Researcher: The target is lipoate--protein ligase from a Candidatus Bathyarchaeota archaeon.

Target sequence: MSGANSKIFLLALKTLNLSAGSLKIFLFWWFSMLRAEYKAEGGKLIKVQLKKEDDKIGFIRITGDFFMHPEDLIEDFEKALLGCPINEDVITKVIRDFINERRATLLGATPEDFAKCIIKAGGNVG

Starting nanobody sequence: EVQLVESGGGLVQAGESLRLSCAASGSIGDIYTAGWYRQPPGKQREGVAAIYPGDNTTYAESVKGRFAISKANAKNTVYLQMNSLRPEDTAVYYCKVLSSDDYYWGQGTQVTVSS

The predicted pose of the binder on its target:
Amino acid sequence: MSGANSKIFLLALKTLNLSAGSLKIFLFWWFSMLRAEYKAEGGKLIKVQLKKEDDKIGFIRITGDFFMHPEDLIEDFEKALLGCPINEDVITKVIRDFINERRATLLGATPEDFAKCIIKAGGNVG
Amino acid sequence: EVQLVESGGGLVQAGESLRLSCAASGSIGDIYTAGWYRQPPGKQREGVAAIYPGDNTTYAESVKGRFAISKANAKNTVYLQMNSLRPEDTAVYYCKVLSSDDYYWGQGTQVTVSS
Repeated sequence: MSGANSKIFLLALKTLNLSAGSLKIFLFWWFSMLRAEYKAEGGKLIKVQLKKEDDKIGFIRITGDFFMHPEDLIEDFEKALLGCPINEDVITKVIRDFINERRATLLGATPEDFAKCIIKAGGNVG
Repeated sequence: EVQLVESGGGLVQAGESLRLSCAASGSIGDIYTAGWYRQPPGKQREGVAAIYPGDNTTYAESVKGRFAISKANAKNTVYLQMNSLRPEDTAVYYCKVLSSDDYYWGQGTQVTVSS
């Protein structure tokens, strides 16, 4: 296994004409998206992409093998979490409120499971 | 002990408006979600409106276009503007708040809409 990826990376740097400082900024943006997967025992896979803003959810995308009905609620579900503090208990309660208020059917995952996945992605300190 | 206090209820004629307010008797921290629920005579409590941390709102189908939920975080107050009231809107209205400190429920305020 040679350094083929390193050579491609260096070639991309030269092609993009990036300085060392610009490369640091680019890599920071690329790796600033926080990600996690979570599957409770007996449950379905949850995937989260997350960006933090001031210790709150600034962007979130939720995918996975769980079932949500109506299925078009997933976008509203993601929007309901924007601005939420990254705290497991608060996230669980907001999700529970959303599920109850929208009378959503949720199978294969619980509000707690989503909260755990989000915390895994963004809440490295307890 | 901190409690939510609803105000603005009362007896009105059909077609009139009311604005309900829900405020804490003390500090409750930052409001994350808030909602209004109502219990019509002889029926179970039902959701009316909700607002989420990103200010996304939802409404029961029966009140869409007539009611508007809002919050004023600086005042720790939640509002429900109720326009074009109908007799079927008659109920005890309750507010609920999830804040940084806890869940809170109000004691309810009566809204009666006569023909």

Modeller: All structures and outcomes here are computed predictions, not measurements.

Researcher: With each chain numbered sequentially, the first step is P53->N in the binder's CDR2. The proline rests against target G83, C84 and V94. True or false: the variant is predicted to bind less tightly than our baseline, the starting design.

Modeller: True, far less tightly, so the baseline stays. No reliable bound arrangement emerges, which leaves the new contacts unknown. A polar amide may be a poor match for this largely nonpolar patch.

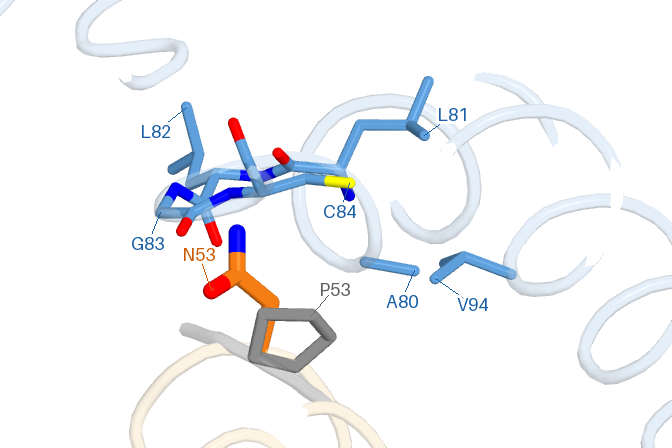
P53->N is overlaid on the earlier pose, with the old side chain gray, the new one orange and target residues, including G83, C84 and V94, blue. In every panel, a dashed line is a polar contact in that particular model; the description keeps to bonds found in a majority of the models.

Researcher: Next come Y32->V, T33->F, T58->P and Y103->S. Binder Y32 touches target P85 and V90, T33 touches V94, T58 touches R102 and Y103 touches K93. Both T33 and Y103 hydrogen-bond to target D97. Does predicted binding go down?

Modeller: Yes, steeply, and none is kept. The complex is too uncertain to read. Disrupting both hydrogen bonds to D97 could matter, but no single replacement can be blamed.

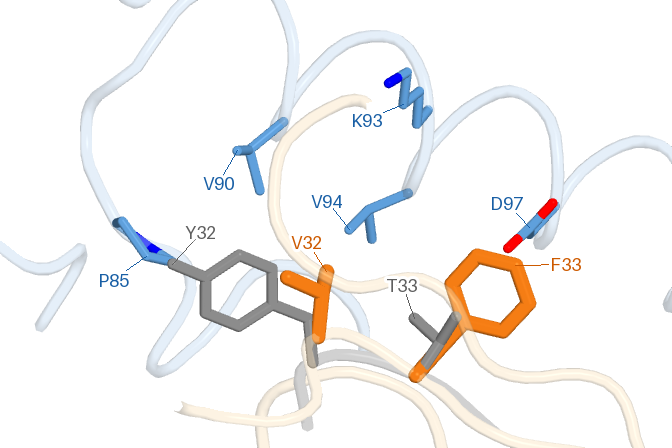
Y32->V and T33->F are overlaid on the earlier pose near target P85, V90, V94 and D97.

Researcher: Y32->F and P53->E change the tyrosine against target P85 and V90 and the proline against G83, C84 and V94. Do they compromise recognition?

Modeller: Yes, predicted recognition suffers badly, and both are dropped. The binder has no dependable placement. Burying a charge at the proline's site may be costly, though the lost tyrosine hydroxyl could also contribute.

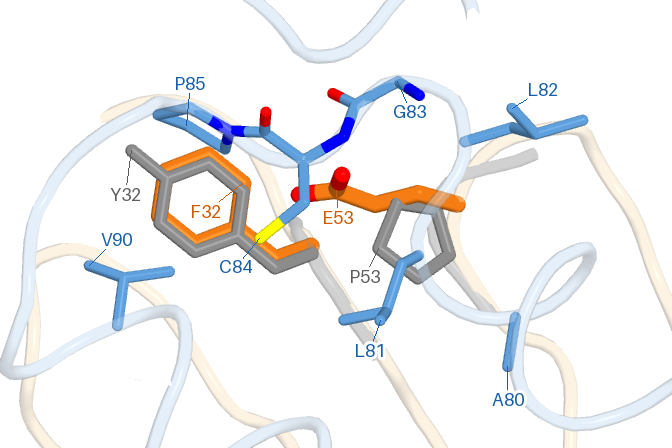
P53->E and Y32->F are overlaid on the earlier pose beside target G83, C84, P85 and V90.

Researcher: Y52->L removes a CDR2 ring that lies against target A80 and F98. True or false: modelled binding is weaker than the baseline's.

Modeller: True, much weaker, so tyrosine stays. Leucine's contacts cannot be assigned with confidence. Since it is also hydrophobic, I infer that the site prefers tyrosine's reach, flat ring or hydroxyl.

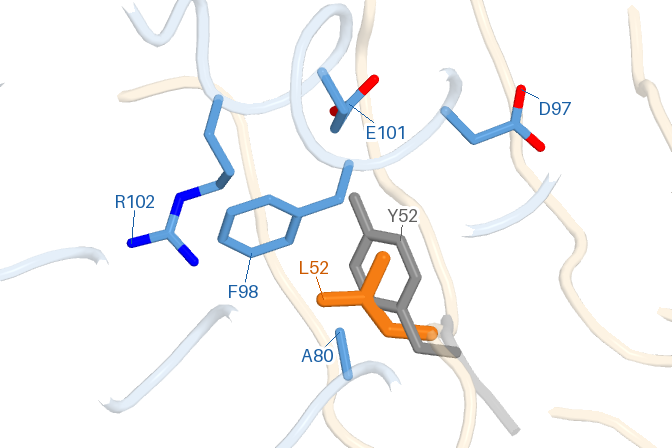
Y52->L is overlaid on the earlier pose near target A80 and F98.

Researcher: Y52->R replaces that same ring, while T58->D replaces the threonine touching target R102. Does expected affinity fall?

Modeller: Yes, it falls sharply, and neither is retained. The charges look complementary to target E101 and R102, yet no convincing complex forms. Losing the tyrosine may again be the problem, although this pair does not isolate it.

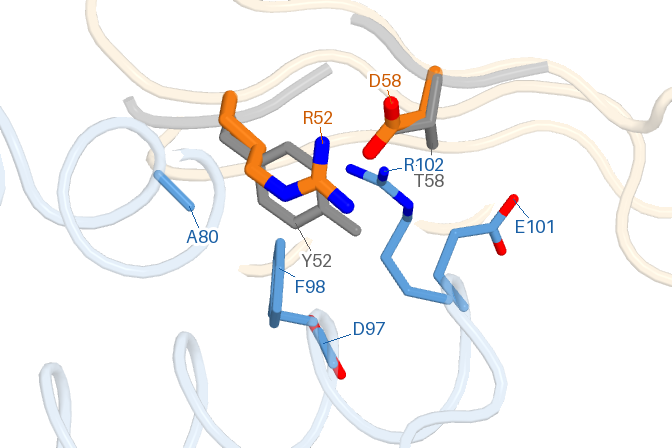
Y52->R and T58->D are overlaid on the earlier pose near target F98, E101 and R102.

Researcher: Y32->A trims the side chain against target P85 and V90, and L98->V shortens the CDR3 residue against K93 and V94. Is recognition impaired?

Modeller: Yes, severely in the prediction, so the baseline stands. Where this variant would sit is unclear. Both replacements remove nonpolar bulk, plausibly leaving the target helix poorly covered.

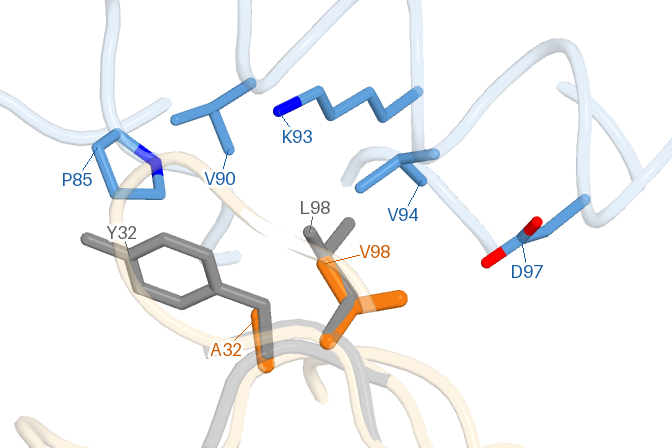
L98->V and Y32->A are overlaid on the earlier pose beside target P85, V90, K93 and V94.

Researcher: Now take D30->E and T33->S in CDR1. D30 has no steady partner, while T33 touches target V94 and hydrogen-bonds to D97. True or false: predicted binding weakens.

Modeller: False; it is predicted to tighten, and the pair enters the baseline. Binder E30 forms a salt bridge with target K56, while S33 only grazes V94. Target E101 loses binder A50 but gains contact with Y37, a hydrogen bond from Y52 and a salt bridge from K96. Glutamate's extra reach may help, as may the rearrangement around E101, so the credit remains shared.

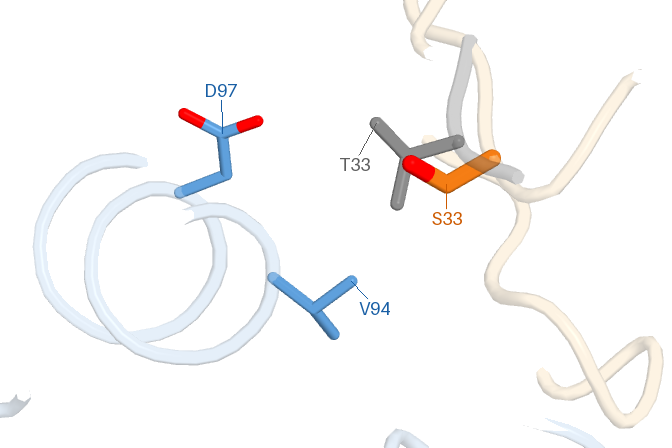
T33->S is shown beside target V94 and D97.

Researcher: T58->W changes the CDR2 threonine that leans on target R102. Does modelled binding go down?

Modeller: No, it goes up greatly, and W58 joins the baseline. The tryptophan lies against both target E101 and R102. Some contacts disappear, including binder Y52 with target F98 and binder N56 with target K79. The broad ring probably more than compensates by covering the hydrocarbon stems of those two charged side chains.

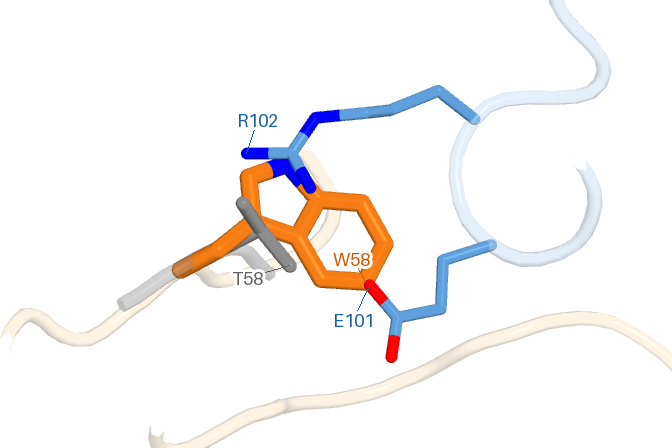
T58->W is shown with target E101 and R102.

Researcher: This step combines Y32->F, A50->V, G54->N and K96->R. Binder Y32 meets target P85 and V90, A50 grazes E101, G54 shares a backbone hydrogen bond with L82, and K96 forms salt bridges with D97 and E101. Is recognition compromised?

Modeller: Yes, predicted recognition is far poorer, and the set is discarded. Yet F32 and R96 preserve the old contacts, V50 presses against E101, and N54 keeps the backbone bond while adding contact with L82. The contacts do not explain this loss.

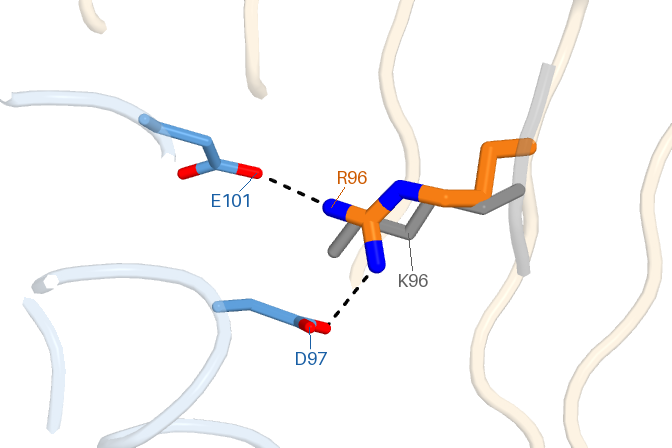
K96->R is shown with target D97 and E101.

Researcher: P53->V replaces the proline, which in this baseline touches target G83 and C84. True or false: the variant is expected to bind less tightly.

Modeller: True, by a wide margin, so proline stays. Valine touches the same two residues, and binder L98 gains contact with target V94. Nothing there accounts for the drop; perhaps proline's ring helps hold CDR2 in shape.

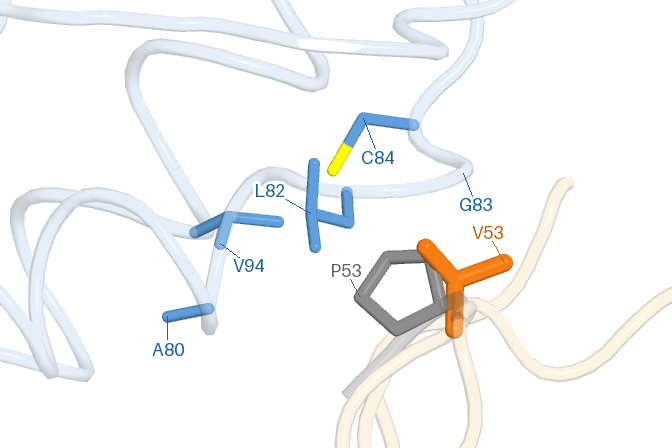
P53->V is shown near target G83, C84 and V94.

Researcher: With P53->A at that same contact with target G83 and C84, does computed affinity decline?

Modeller: Yes, it declines greatly, and the baseline is unchanged. Alanine reaches G83 but not C84. In this setting, a smaller contact surface or a looser loop could be responsible.

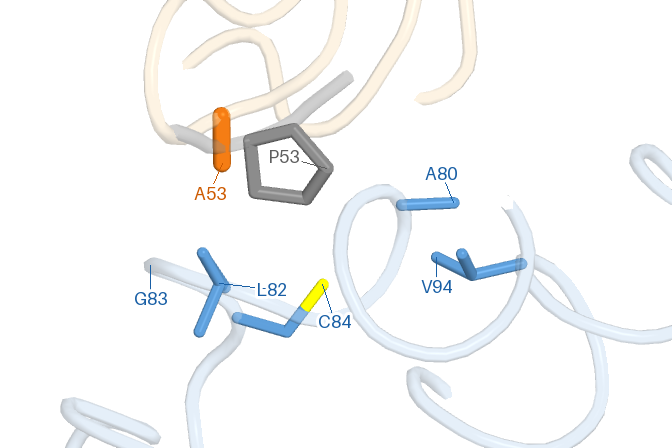
P53->A is shown near target L82, G83 and C84.

Researcher: P53->L puts a longer side chain where proline meets target G83 and C84. Does that harm recognition?

Modeller: Yes, modelled recognition is much worse, and leucine is not kept. It retains both contacts, as valine does, which suggests that hydrophobic contact alone cannot stand in for proline in this baseline.

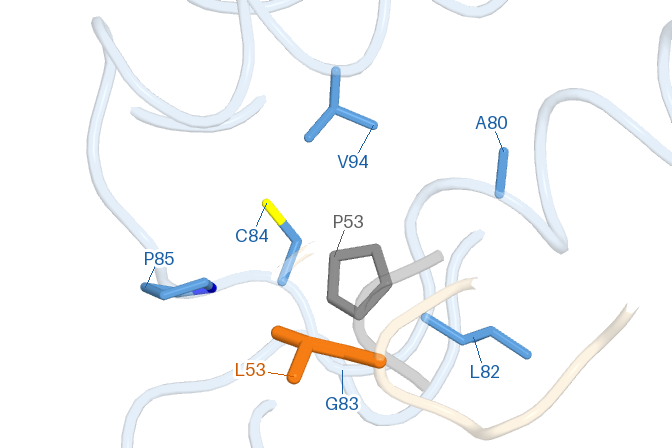
P53->L is shown near target G83, C84 and P85.

Researcher: Y32->V and P53->I alter the binder's contacts with target P85 and V90 and with G83 and C84, respectively. True or false: predicted binding is weaker.

Modeller: True, far weaker, and both are rejected. There is no trustworthy geometry to inspect. Two beta-branched side chains may fit poorly where the rings meet this target loop.

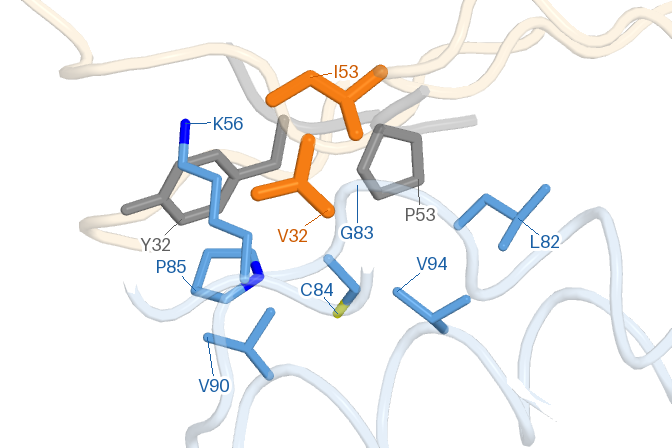
P53->I and Y32->V are shown with target G83, C84, P85 and V90.

Researcher: Consider Y52->A, G54->F, W58->Y and Y103->N. Binder Y52 touches target A80 and hydrogen-bonds to E101 and R102, which W58 also covers. G54 bonds to the backbone of target L82, and Y103 to the side chain of D97. Does expected binding drop?

Modeller: Yes, it drops a long way, so the baseline holds. The binding arrangement is unresolved. Shrinking three aromatic residues probably strips away useful surface, though the effects cannot be separated.

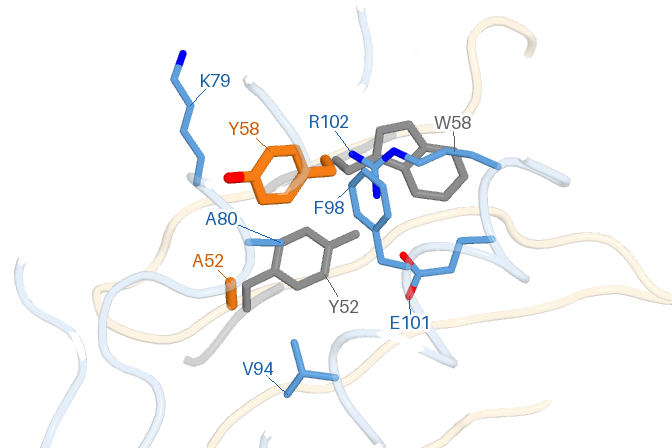
W58->Y and Y52->A are overlaid on the earlier pose near target A80, E101 and R102.

Researcher: Now consider S33->R, P53->A, G54->R and Y103->D. Binder S33 grazes target V94, P53 meets G83 and C84, G54 bonds to the L82 backbone, and Y103 touches and hydrogen-bonds to D97. Do these compromise recognition?

Modeller: No, predicted recognition improves, and all four enter the baseline. Binder R33 forms salt bridges with target D97 and E101, and D103 forms one with K93. Binder R54 gives up the L82 backbone bond, but pairs with target E53, hydrogen-bonds to the I57 backbone and lies along L82 and G83. Binder A53 touches only G83, while Y32 gains target C84 and Y52 gains V94 and E101.

Since P53->A alone is strongly unfavorable, its companions apparently offset or remove its cost. The new charge pairs are a likely reason, but none is isolated.

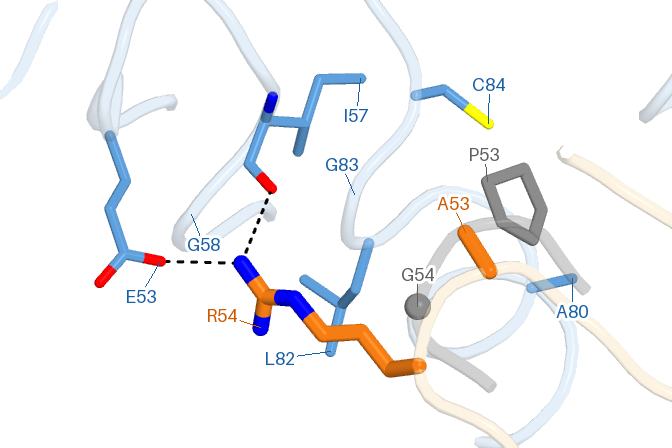
G54->R and P53->A are shown with target E53, I57, L82 and G83.

Researcher: A53->Y enlarges the binder alanine touching target G83. True or false: it is predicted to bind less tightly than the baseline.

Modeller: False; predicted binding is roughly equal, and alanine stays. Tyrosine keeps G83 and also reaches target K56. The position seems to have room for a ring here without profiting from it.

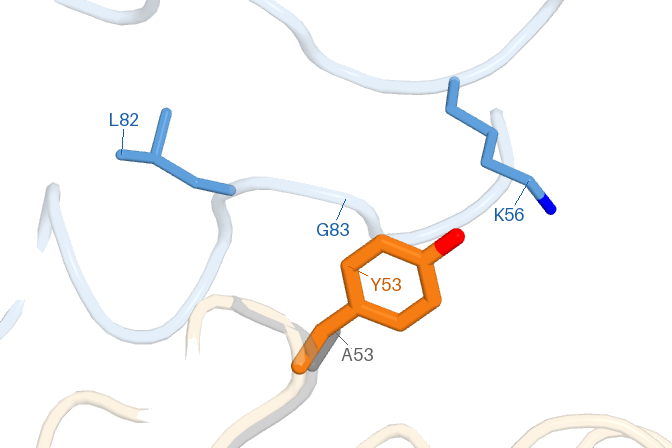
A53->Y is shown with target K56, L82 and G83.

Researcher: Which design comes out best overall?

Modeller: The one carrying D30->E, T33->R, P53->A, G54->R, T58->W and Y103->D. It is predicted to bind far better than the start, with a confidently modelled interface.

Final sequence: EVQLVESGGGLVQAGESLRLSCAASGSIGEIYRAGWYRQPPGKQREGVAAIYARDNTWYAESVKGRFAISKANAKNTVYLQMNSLRPEDTAVYYCKVLSSDDDYWGQGTQVTVSS

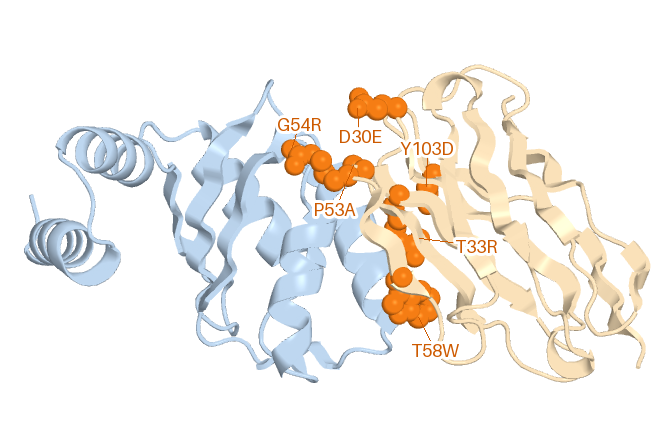
The whole final complex shows the target in pale blue and the binder in pale orange, with side chains that differ from the start as orange spheres.

Researcher: What does this target want from a binder?

Modeller: The predictions favor broad side chains over its helices and adjoining loop. The clearest single gain is binder W58 against target E101 and R102. Tyrosine is preferred to leucine at binder position 52, against target A80, V94 and E101. Binder Y32 covers target C84, P85 and V90, and L98 covers K93 and V94, though the evidence for keeping those two comes only from combined replacements.

They also favor complementary charges around that packing, supported as groups. Acidic binder residues face target lysines: E30 meets K56, while D102 and D103 meet K93. Basic ones face target acids: R33 meets D97 and E101, K96 meets D97, and R54 meets E53.

They argue against stripping the aromatic rings at binder positions 32, 52 and 58, and against replacing P53 on its own with asparagine, valine, alanine or leucine. Alanine or tyrosine there fares well in the company of R33, R54 and D103, so each replacement needs judging in its setting, and preserved contacts alone do not ensure preserved predicted affinity.